Antibody mutations at a binding site on toxin RelE2

The target is RelE2 from Burkholderiaceae, a member of the RelE family of bacterial toxins. The site considered here spans a largely hydrophobic helical surface and neighboring strands that mix hydrophobic, polar and charged side chains.

Target sequence: MTVTVEWTATALLNLADILDYVREQSPQGADTLAVEIQAKTGRIAADPKLFRVGRVRGTREAVVTENYLLVYRIVGDVAQILNVLHTRRQWPAHKGRR

The binder is an antibody Fv with a heavy chain (HC) and a light chain (LC).

Starting sequences: VH: QVQLVQSGAEVKKPGASVKVSCKASGYNFFLHNMHWVRQAPGQGLEWMGRIQPLMGGTKYAPRLQDRVTMTRDTSTSTVYMELSSLRSEDTAVYYCARGDLDDVTGYHSLAYWGQGTTVTVSS VL: DVVMTQSPLSLPVTLGQPASISCKSSQSLVNLGGNTSLNWFQQRPGQSPRRLIYKVSNRASGVPDRFSGSGSGTDFTLKISRVEAEDVGVYYCMQGTSTSPTFGQGTRLEIK

Predicted structure:
Amino acid sequence: MTVTVEWTATALLNLADILDYVREQSPQGADTLAVEIQAKTGRIAADPKLFRVGRVRGTREAVVTENYLLVYRIVGDVAQILNVLHTRRQWPAHKGRR
Amino acid sequence: QVQLVQSGAEVKKPGASVKVSCKASGYNFFLHNMHWVRQAPGQGLEWMGRIQPLMGGTKYAPRLQDRVTMTRDTSTSTVYMELSSLRSEDTAVYYCARGDLDDVTGYHSLAYWGQGTTVTVSS
Amino acid sequence: DVVMTQSPLSLPVTLGQPASISCKSSQSLVNLGGNTSLNWFQQRPGQSPRRLIYKVSNRASGVPDRFSGSGSGTDFTLKISRVEAEDVGVYYCMQGTSTSPTFGQGTRLEIK
């Protein structure tokens, strides 16, 4: 089954911060990361239950790179991207990178 | 002061394509979907689709999905709507409109509208 | 698609009198968070649409308090307590609860 991918404000803010940080280190690295996230969200849209059950009940996690993952949940015909996290980051209960 | 400024009027022949731009300012371009809505002469409003500007993900109205493409240029805060295989019934004013921030349950509203772009399709 | 049906489609009103426009949806507009994205827009002649009401009953910034929205589920109403000359135009309801927003047909308000 297919779903529409939508982003929460939190996920968008975190992604924008991540892309800005990566761009300061390497513009090509930021472009590569953006392409990989687009590809992963395409796979979520095509098969929303493909990726592992997440650490928070009701969520799923899709690894984008060795450094980043997407946290999402399925609500009706929508996959809601709830956050973009660094893979070494503790989740959910700690103050981490904004 | 949110502003959405659209490209100018277009006259096209049937079978051609048109690409309308919408330049956004006065807010964080990445945080809001941009929607396209058209209005044929004397008719009501028809939602065409939307784009999420950070990642470029799109959703199109089913009636149009085979002919419409929405893109953006993040460096200029501009979204584009391209409609191909034009027909006379595509003659309309085309509006961009900014969506609101969604919570996790999804709300879609259209708080700010561009000035409109008239596209005329005639032989 | 969620179908939005407005009535009446043409609404002549005497200046200073109240006006009421109905909008009905083909299915409930309550989302998973319990909120309803039912919106009202005004389009004056020759102008872009302007948002009047969002989330059923919230007036957008700069909208006079003579405009009010109400309703729930599938039945919604826009009211103007005292019609002024500047209110001439077409009014649209729109559901934004689904991922594909849809508009009503529009109601043309005229001063008679």
């Amino acid at each position: 089954m297919t779903v529409t991918v939508e982003w929460t404000a939190t996920a968008l803010l975190n992604l924008a911060d991540i892309l800005d940080y990566v761009r300061e280190q390497s513009p090509q690295g930021a472009d590569t990361l953006a392409v990989e996230i687009q590809a992963k969200t395409g796979r979520i849209a095509a098969d929303p239950k493909l990726f592992r059950v997440g650490r928070v009940r009701g969520t799923r996690e899709a690894v984008v790179t060795e450094n980043y993952l997407l946290v999402y949940r399925i609500v009706g015909d929508v996959a809601q991207i709830l956050n973009v996290l660094h893979t070494r980051r503790q989740w959910p209960a700690h103050k981490g990178r904004r | 002061q949110v502003q959405l400024v659209q490209s100018g009027a277009e006259v096209k022949k049937p079978g051609a394509s048109v690409k309308v731009s919408c330049k956004a300012s006065g807010y964080n371009f990445f945080l809001h979907n941009m929607h396209w809505v058209r209005q044929a002469p004397g008719q009501g409003l028809e939602w065409m689709g939307r784009i999420q500007p950070l990642m470029g993900g799109t959703k199109y109205a089913p009636r149009l999905q085979d002919r419409v493409t929405m893109t953006r240029d993040t460096s200029t805060s501009t979204v584009y709507m391209e409609l191909s295989s034009l027909r006379s019934e595509d003659t309309a004013v085309y509006y961009c409109a900014r969506g609101d921030l969604d919570d996790v349950t999804g709300y879609h509203s259209l708080a700010y509208w561009g000035q409109g772009t008239t596209v005329t399709v005639s032989s | 698609d969620v179908v939005m049906t407005q009535s009446p489609l043409s609404l002549p009103v005497t200046l200073g009198q109240p006006a009421s426009i109905s909008c009905k949806s083909s299915q409930s507009l309550v989302n998973l968070g319990g909120n309803t994205s039912l919106n009202w827009f005004q389009q004056r002649p020759g102008q872009s649409p302007r948002r009047l009401i969002y989330k059923v009953s919230n007036r957008a910034s700069g909208v006079p308090d003579r405009f009010s929205g109400s309703g729930s589920g599938t039945d919604f109403t826009l009211k103007i307590s005292r019609v002024e000359a500047e209110d001439v135009g077409v009014y649209y309801c729109m559901q934004g609860t689904s991922t594909s927003p849809t508009f009503g047909q529009g109601t043309r308000l005229e001063i008679k």

Binder residues are marked HC or LC and numbered sequentially along each chain, not by an antibody scheme. Each mutant is built on and compared with the baseline, the best design up to that point. Every structure and effect reported here comes from computational prediction, not measurement.

1. Q: Hypothetically, would phenylalanine in place of HC Asn33, with methionine in place of HC Leu110, make binding worse or better? A: Worse, as predicted. The first mutation puts an aromatic ring where CDR-H1 has a small amide, and the second makes a CDR-H3 side chain more flexible. Neither the starting design nor the mutant is placed reliably on the target, so contacts cannot explain the result.

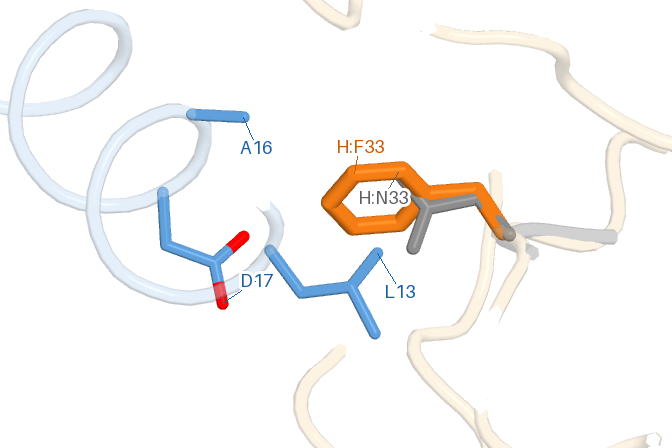
Phenylalanine (orange) in place of HC Asn33 (gray), with the old binder overlaid on the new pose and target Leu13, Ala16 and Asp17 in blue. Only one of the repeated predictions is pictured each time, with dashes for its possible hydrogen bonds; the text follows the consensus of the predictions, so the two can differ.

2. Q: Does valine in place of HC Leu54, with lysine in place of HC His108, weaken or strengthen predicted binding? A: It weakens it. A hydrophobic CDR-H2 side chain shortens, and CDR-H3 gains a positive charge. Their effects cannot be separated, and the binding geometry remains uncertain.

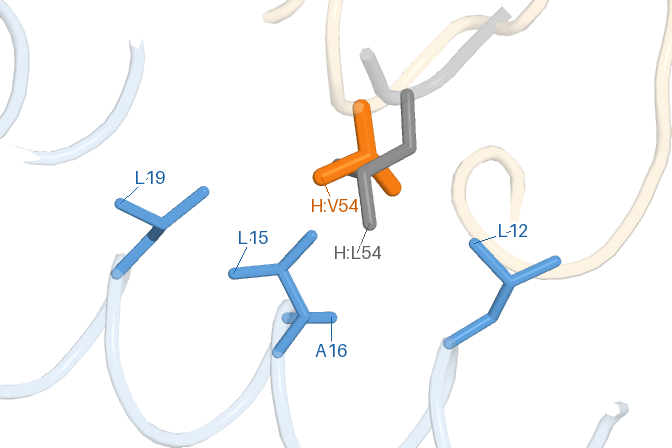
Valine in place of HC Leu54, with target Leu12, Leu15, Ala16 and Leu19.

3. Q: Is predicted binding enhanced by glutamine in place of LC Thr99? A: No, diminished. This CDR-L3 side chain stays polar but grows longer and loses its branch near the backbone. There is no dependable model of the complex to show why that hurts.

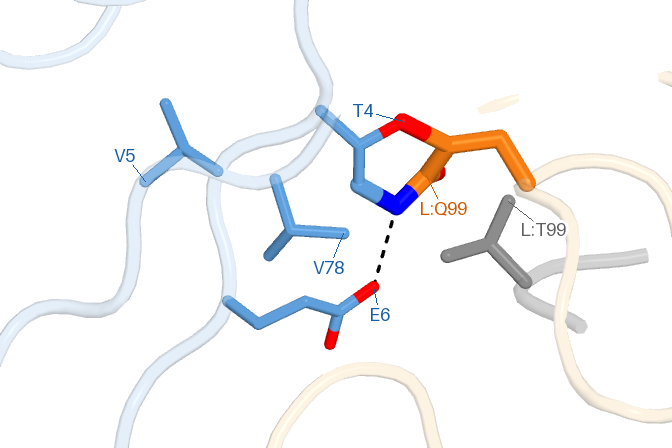
Glutamine in place of LC Thr99, with target Thr4, Val5, Glu6 and Val78.

4. Q: Would leucine in place of HC Val104 be expected to make binding worse or better? A: Worse. The mutation lengthens a hydrophobic side chain in CDR-H3, and the antibody's position on the target is still unresolved.

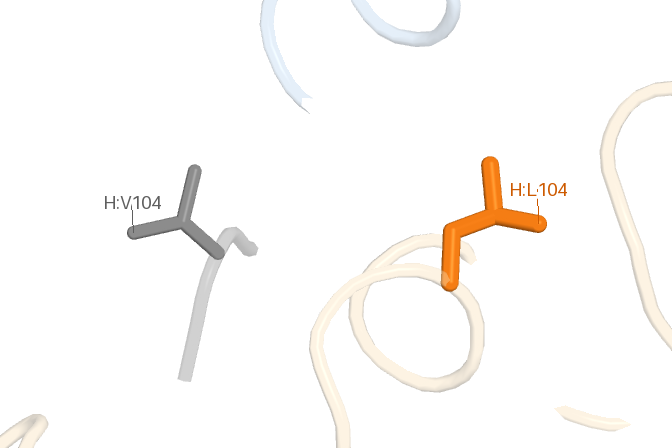
Leucine in place of HC Val104, with the old binder overlaid on the new pose.

5. Q: Does valine in place of HC Leu31, with tryptophan in place of HC Leu54, weaken or strengthen modelled binding? A: It weakens it. CDR-H1 loses some hydrophobic bulk while CDR-H2 gains a large ring system. No contacts can be trusted here, and either mutation could be responsible.

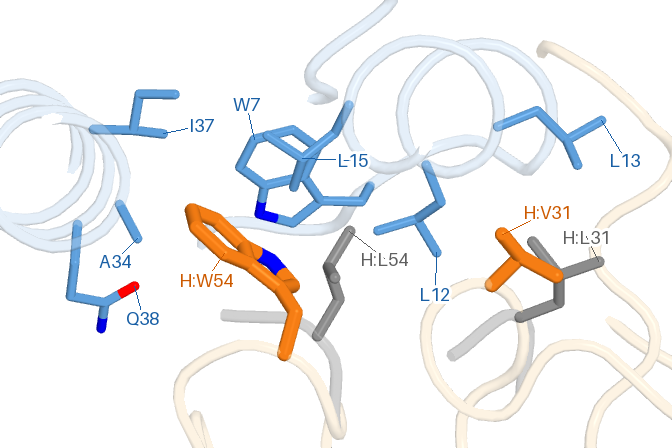
Valine in place of HC Leu31 and tryptophan in place of HC Leu54, with target residues including Trp7, Leu12, Leu13 and Leu15.

6. Q: Is predicted binding enhanced by lysine in place of HC Gln52, with serine in place of HC Met55? A: No, diminished. CDR-H2 becomes more positive and less hydrophobic, but the complex is too uncertain to link the decline to any contact.

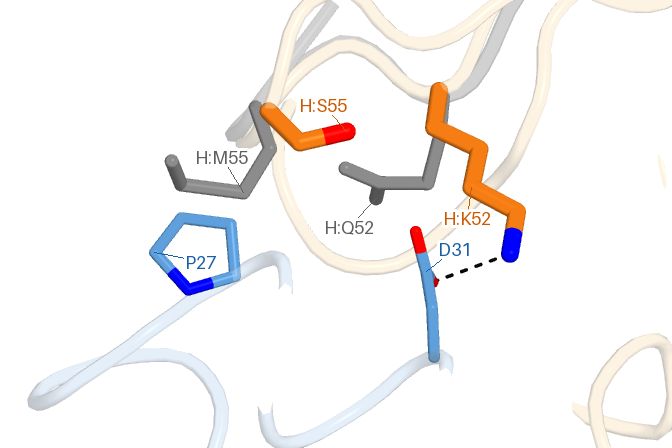
Lysine in place of HC Gln52 and serine in place of HC Met55, with target Pro27 and Asp31 and the old binder overlaid on the new pose.

7. Q: Hypothetically, would isoleucine in place of HC Val104 make binding worse or better? A: Worse, in the prediction. Isoleucine keeps valine's branch near the backbone and adds a carbon. As with leucine, extra bulk seems unhelpful here, although no reliable pose shows why.

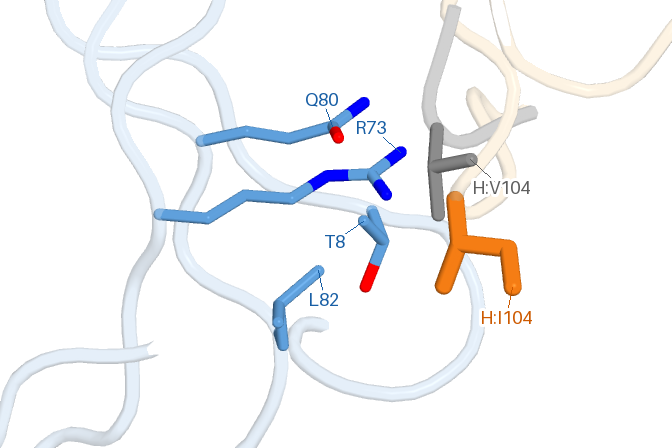
Isoleucine in place of HC Val104, with target Thr8, Arg73, Gln80 and Leu82.

8. Q: Does methionine in place of HC Phe30, with isoleucine in place of HC Leu54, weaken or strengthen computed binding? A: It weakens it. These CDR-H1 and CDR-H2 side chains change shape while staying hydrophobic, and their contacts remain undefined. The starting design is still the baseline.

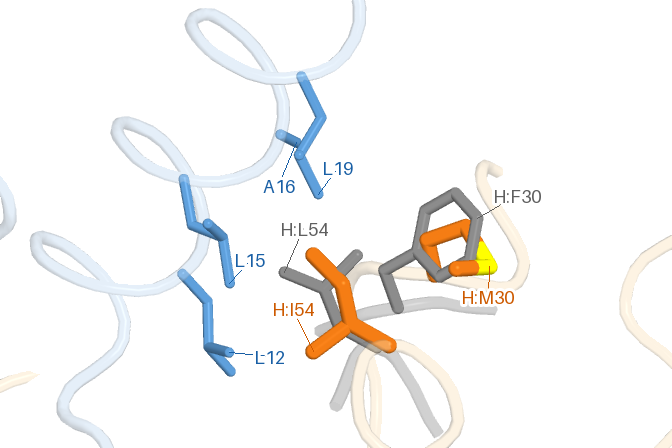
Methionine in place of HC Phe30 and isoleucine in place of HC Leu54, with target Leu12, Leu15, Ala16 and Leu19.

9. Q: Is predicted binding enhanced by glycine in place of HC Val104? A: Yes, greatly enhanced. The antibody now takes a well-defined position, with the backbone of HC Gly104 hydrogen-bonded to Arg73 and Gln80 on the target's strands. Glycine has no side chain and allows backbone angles that valine resists, so it probably lets CDR-H3 approach closely or bend to fit. This mutant becomes the baseline.

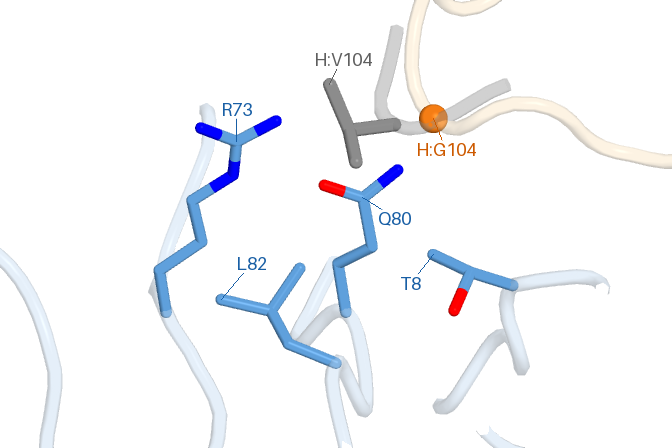
Glycine in place of HC Val104, with target Thr8, Arg73, Gln80 and Leu82.

10. Q: Would histidine in place of HC Gly104 be expected to make binding worse or better? A: Worse. The backbone hydrogen bonds to target Arg73 and Gln80 give way to glancing contact. HC Asp102 also loses its backbone hydrogen bond with target Ala9, and HC Leu54 no longer rests against target Ala16. A like-charge pairing between HC Asp102 and target Glu6 disappears too, but that apparently fails to compensate.

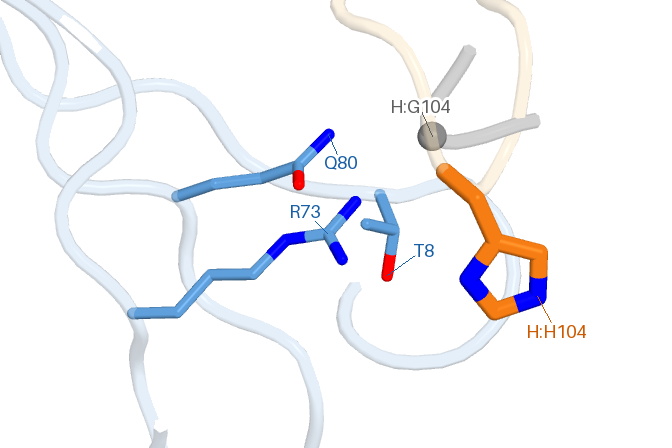
Histidine in place of HC Gly104, with target Thr8, Arg73 and Gln80.

11. Q: Does asparagine in place of HC Leu31 weaken or strengthen predicted binding? A: It weakens it sharply. In the baseline, this leucine lies against Leu12 and Leu13 on a target helix, whereas the mutant has no reliable placement. Asparagine is roughly similar in size but polar, which suggests that this patch needs a hydrophobic partner.

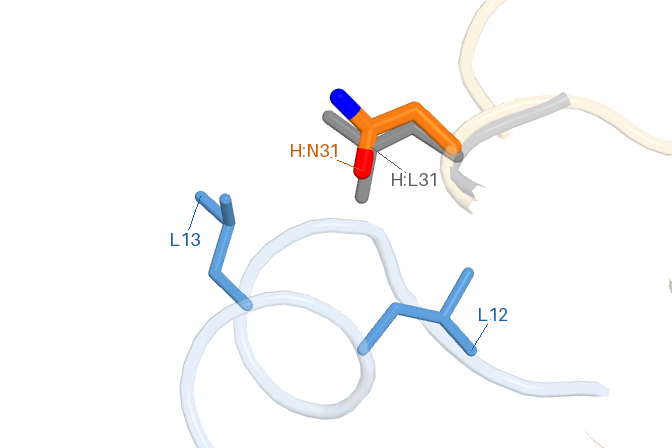
Asparagine in place of HC Leu31, overlaid on the baseline pose with target Leu12 and Leu13.

12. Q: Is modelled binding enhanced by tyrosine in place of HC Leu31, with histidine in place of HC Arg50? A: No, greatly diminished. The pose again becomes uncertain. In the baseline, HC Arg50 of CDR-H2 forms a salt bridge with target Glu6 and a hydrogen bond to the backbone of target Val5. Histidine, shorter and mostly neutral, is unlikely to reproduce these, while tyrosine may fit poorly against target Leu12 and Leu13. Either or both could explain the loss.

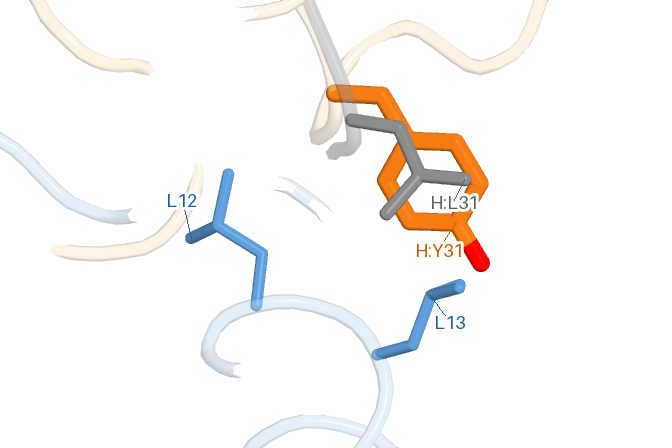
Tyrosine in place of HC Leu31, with target Leu12 and Leu13.

13. Q: Hypothetically, would leucine in place of HC Phe30, with alanine in place of LC Leu32, make binding worse or better? A: Better, in the prediction. HC position 30 only grazes target Leu12 before and after. In CDR-L1, alanine gives up most of leucine's contact with target Val75, while HC Asp102 newly packs against target Trp7. The smaller side chains may let the interface settle, but neither can be credited alone. Both mutations join the baseline.

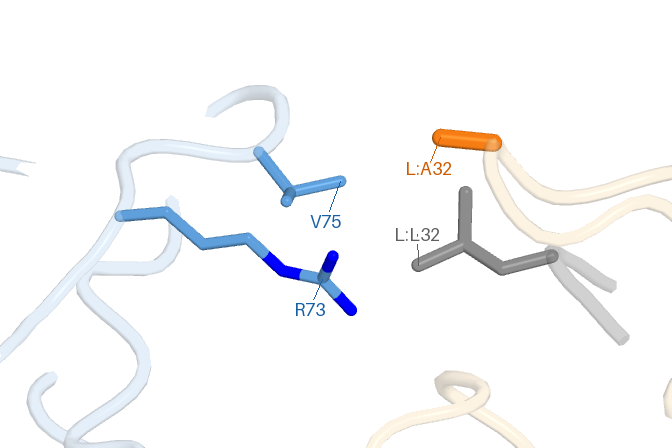
Alanine in place of LC Leu32, with target Arg73 and Val75.

14. Q: Does alanine in place of HC Leu31, with aspartate in place of HC Gly104, weaken or strengthen computed binding? A: It weakens it greatly. The antibody shifts, and HC Ala31 meets target Ala9 and Leu13 but not Leu12. HC Asp104 keeps the backbone hydrogen bond to target Arg73 but not to Gln80, and HC Asp102 stops packing against target Trp7 and Thr8. New contacts, including a hydrogen bond from HC Asn33 to target Glu6, evidently do not offset the combined losses.

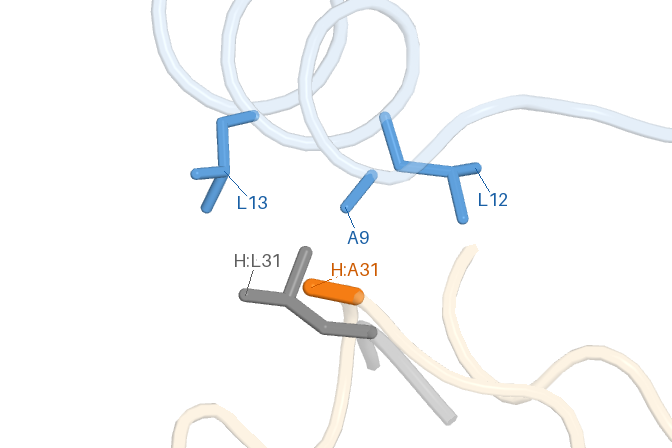
Alanine in place of HC Leu31, with target Ala9, Leu12 and Leu13.

15. Q: Is predicted binding enhanced by arginine in place of HC Gly104, with valine in place of LC Thr99? A: No, diminished. LC Val99 sits against target Thr4, Glu6 and Val78, where threonine only brushes Thr4 and Val78. However, HC Arg104 loses glycine's hydrogen bonds and finds no lasting contact, and HC Asp102 lifts off target Trp7 and Thr8. The CDR-H3 losses plausibly outweigh the added packing, though valine is not tested alone.

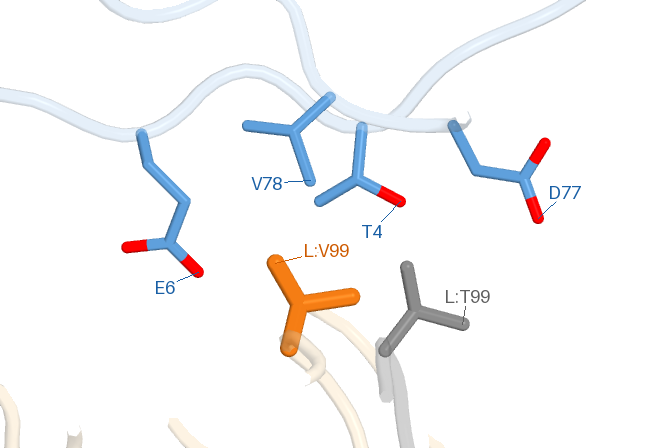
Valine in place of LC Thr99, with target Thr4, Glu6, Asp77 and Val78.

16. Q: Would arginine in place of HC Leu30, with phenylalanine in place of HC Leu54, be expected to make binding worse or better? A: Better. HC Phe54 keeps leucine's contacts with target Leu12, Leu15 and Ala16 and reaches along the helix to Leu19. HC Arg30 still only skims target Leu12, and now also Ala16 and Asp20. Wider hydrophobic coverage is a likely reason, but a positive charge near target Asp20 could also contribute. Both mutations are carried forward.

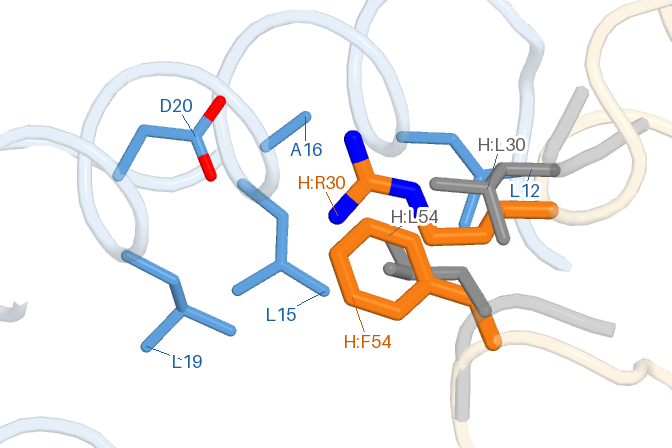
Arginine in place of HC Leu30 and phenylalanine in place of HC Leu54, with target Leu12, Leu15, Ala16, Leu19 and Asp20.

17. Q: Does leucine in place of HC Asn33 weaken or strengthen modelled binding? A: It weakens it sharply. Neither side chain touches the target consistently, and the lost packing of HC Asp102 against target Trp7 hardly explains so large a drop. Asparagine may help shape the neighboring loops in a way that bulkier hydrophobic residues cannot.

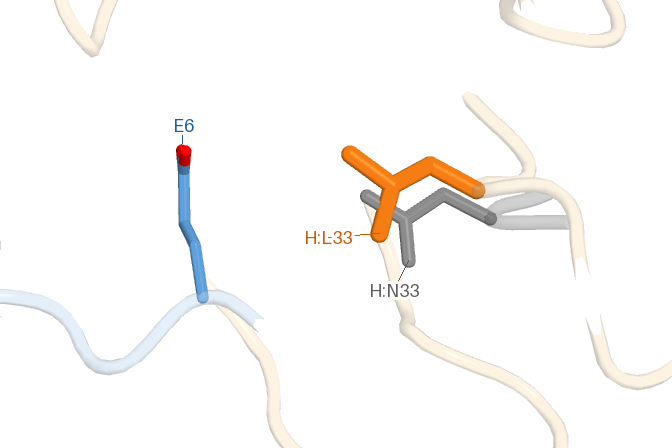
Leucine in place of HC Asn33, with target Glu6.

18. Q: Is predicted binding enhanced by aspartate in place of HC Phe54? A: No, greatly diminished. The ring covering target Leu12, Leu15, Ala16 and Leu19 is gone, and the antibody can no longer be placed with confidence. A short, charged side chain would cover little of this hydrophobic surface and would be costly to bury there.

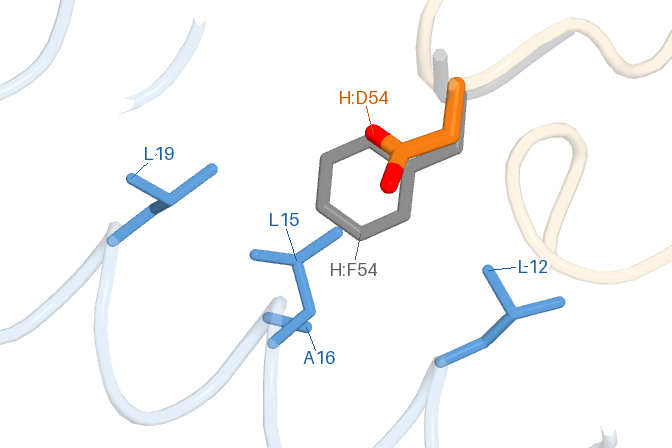
Aspartate in place of HC Phe54, overlaid on the baseline pose with target Leu12, Leu15, Ala16 and Leu19.

The best design overall is mutant 16, which differs from the start by HC Arg30, HC Phe54, HC Gly104 and LC Ala32. Its interface is modelled with confidence, and its predicted binding is far better than the starting design's.

Final sequences: VH: QVQLVQSGAEVKKPGASVKVSCKASGYNFRLHNMHWVRQAPGQGLEWMGRIQPFMGGTKYAPRLQDRVTMTRDTSTSTVYMELSSLRSEDTAVYYCARGDLDDGTGYHSLAYWGQGTTVTVSS VL: DVVMTQSPLSLPVTLGQPASISCKSSQSLVNAGGNTSLNWFQQRPGQSPRRLIYKVSNRASGVPDRFSGSGSGTDFTLKISRVEAEDVGVYYCMQGTSTSPTFGQGTRLEIK

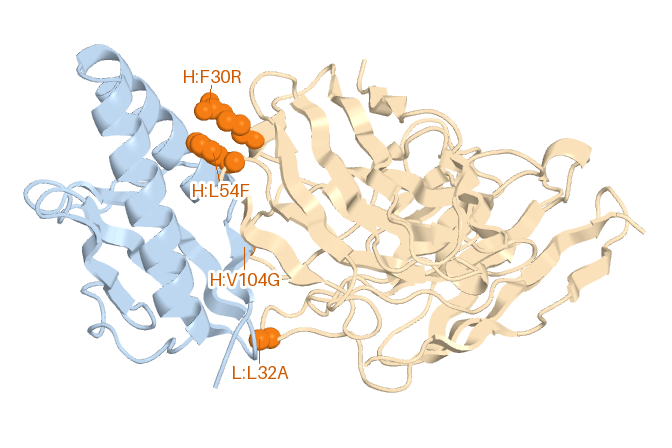
The final complex, with the target in pale blue, the binder in pale orange and the side chains that differ from the start as orange spheres.

On the target's helical surface, the predictions favor hydrophobic side chains of matching size: leucine at HC 31 against target Leu12 and Leu13, and phenylalanine at HC 54 across target Leu12, Leu15, Ala16 and Leu19. HC Met55 adds packing against target Trp7, Leu15, Ile37 and Gln38, while HC Gln52 and HC Leu101 cover target Leu12 and Ala9, respectively.

Along and beside the strands, they favor close hydrogen bonding. Glycine is preferred at HC 104, where the backbone meets target Arg73 and Gln80. HC Asp102 pairs backbone to backbone with target Ala9, HC Arg50 reaches the backbone of target Val5, and HC Lys59 bonds to target Thr4, which LC Thr99 also contacts.

The predictions argue against adding a side chain at HC 104, putting a polar or acidic residue at HC 31 or HC 54, or exchanging the small, polar HC Asn33 for a bulky hydrophobic residue, even though it makes no consistent contact with the target.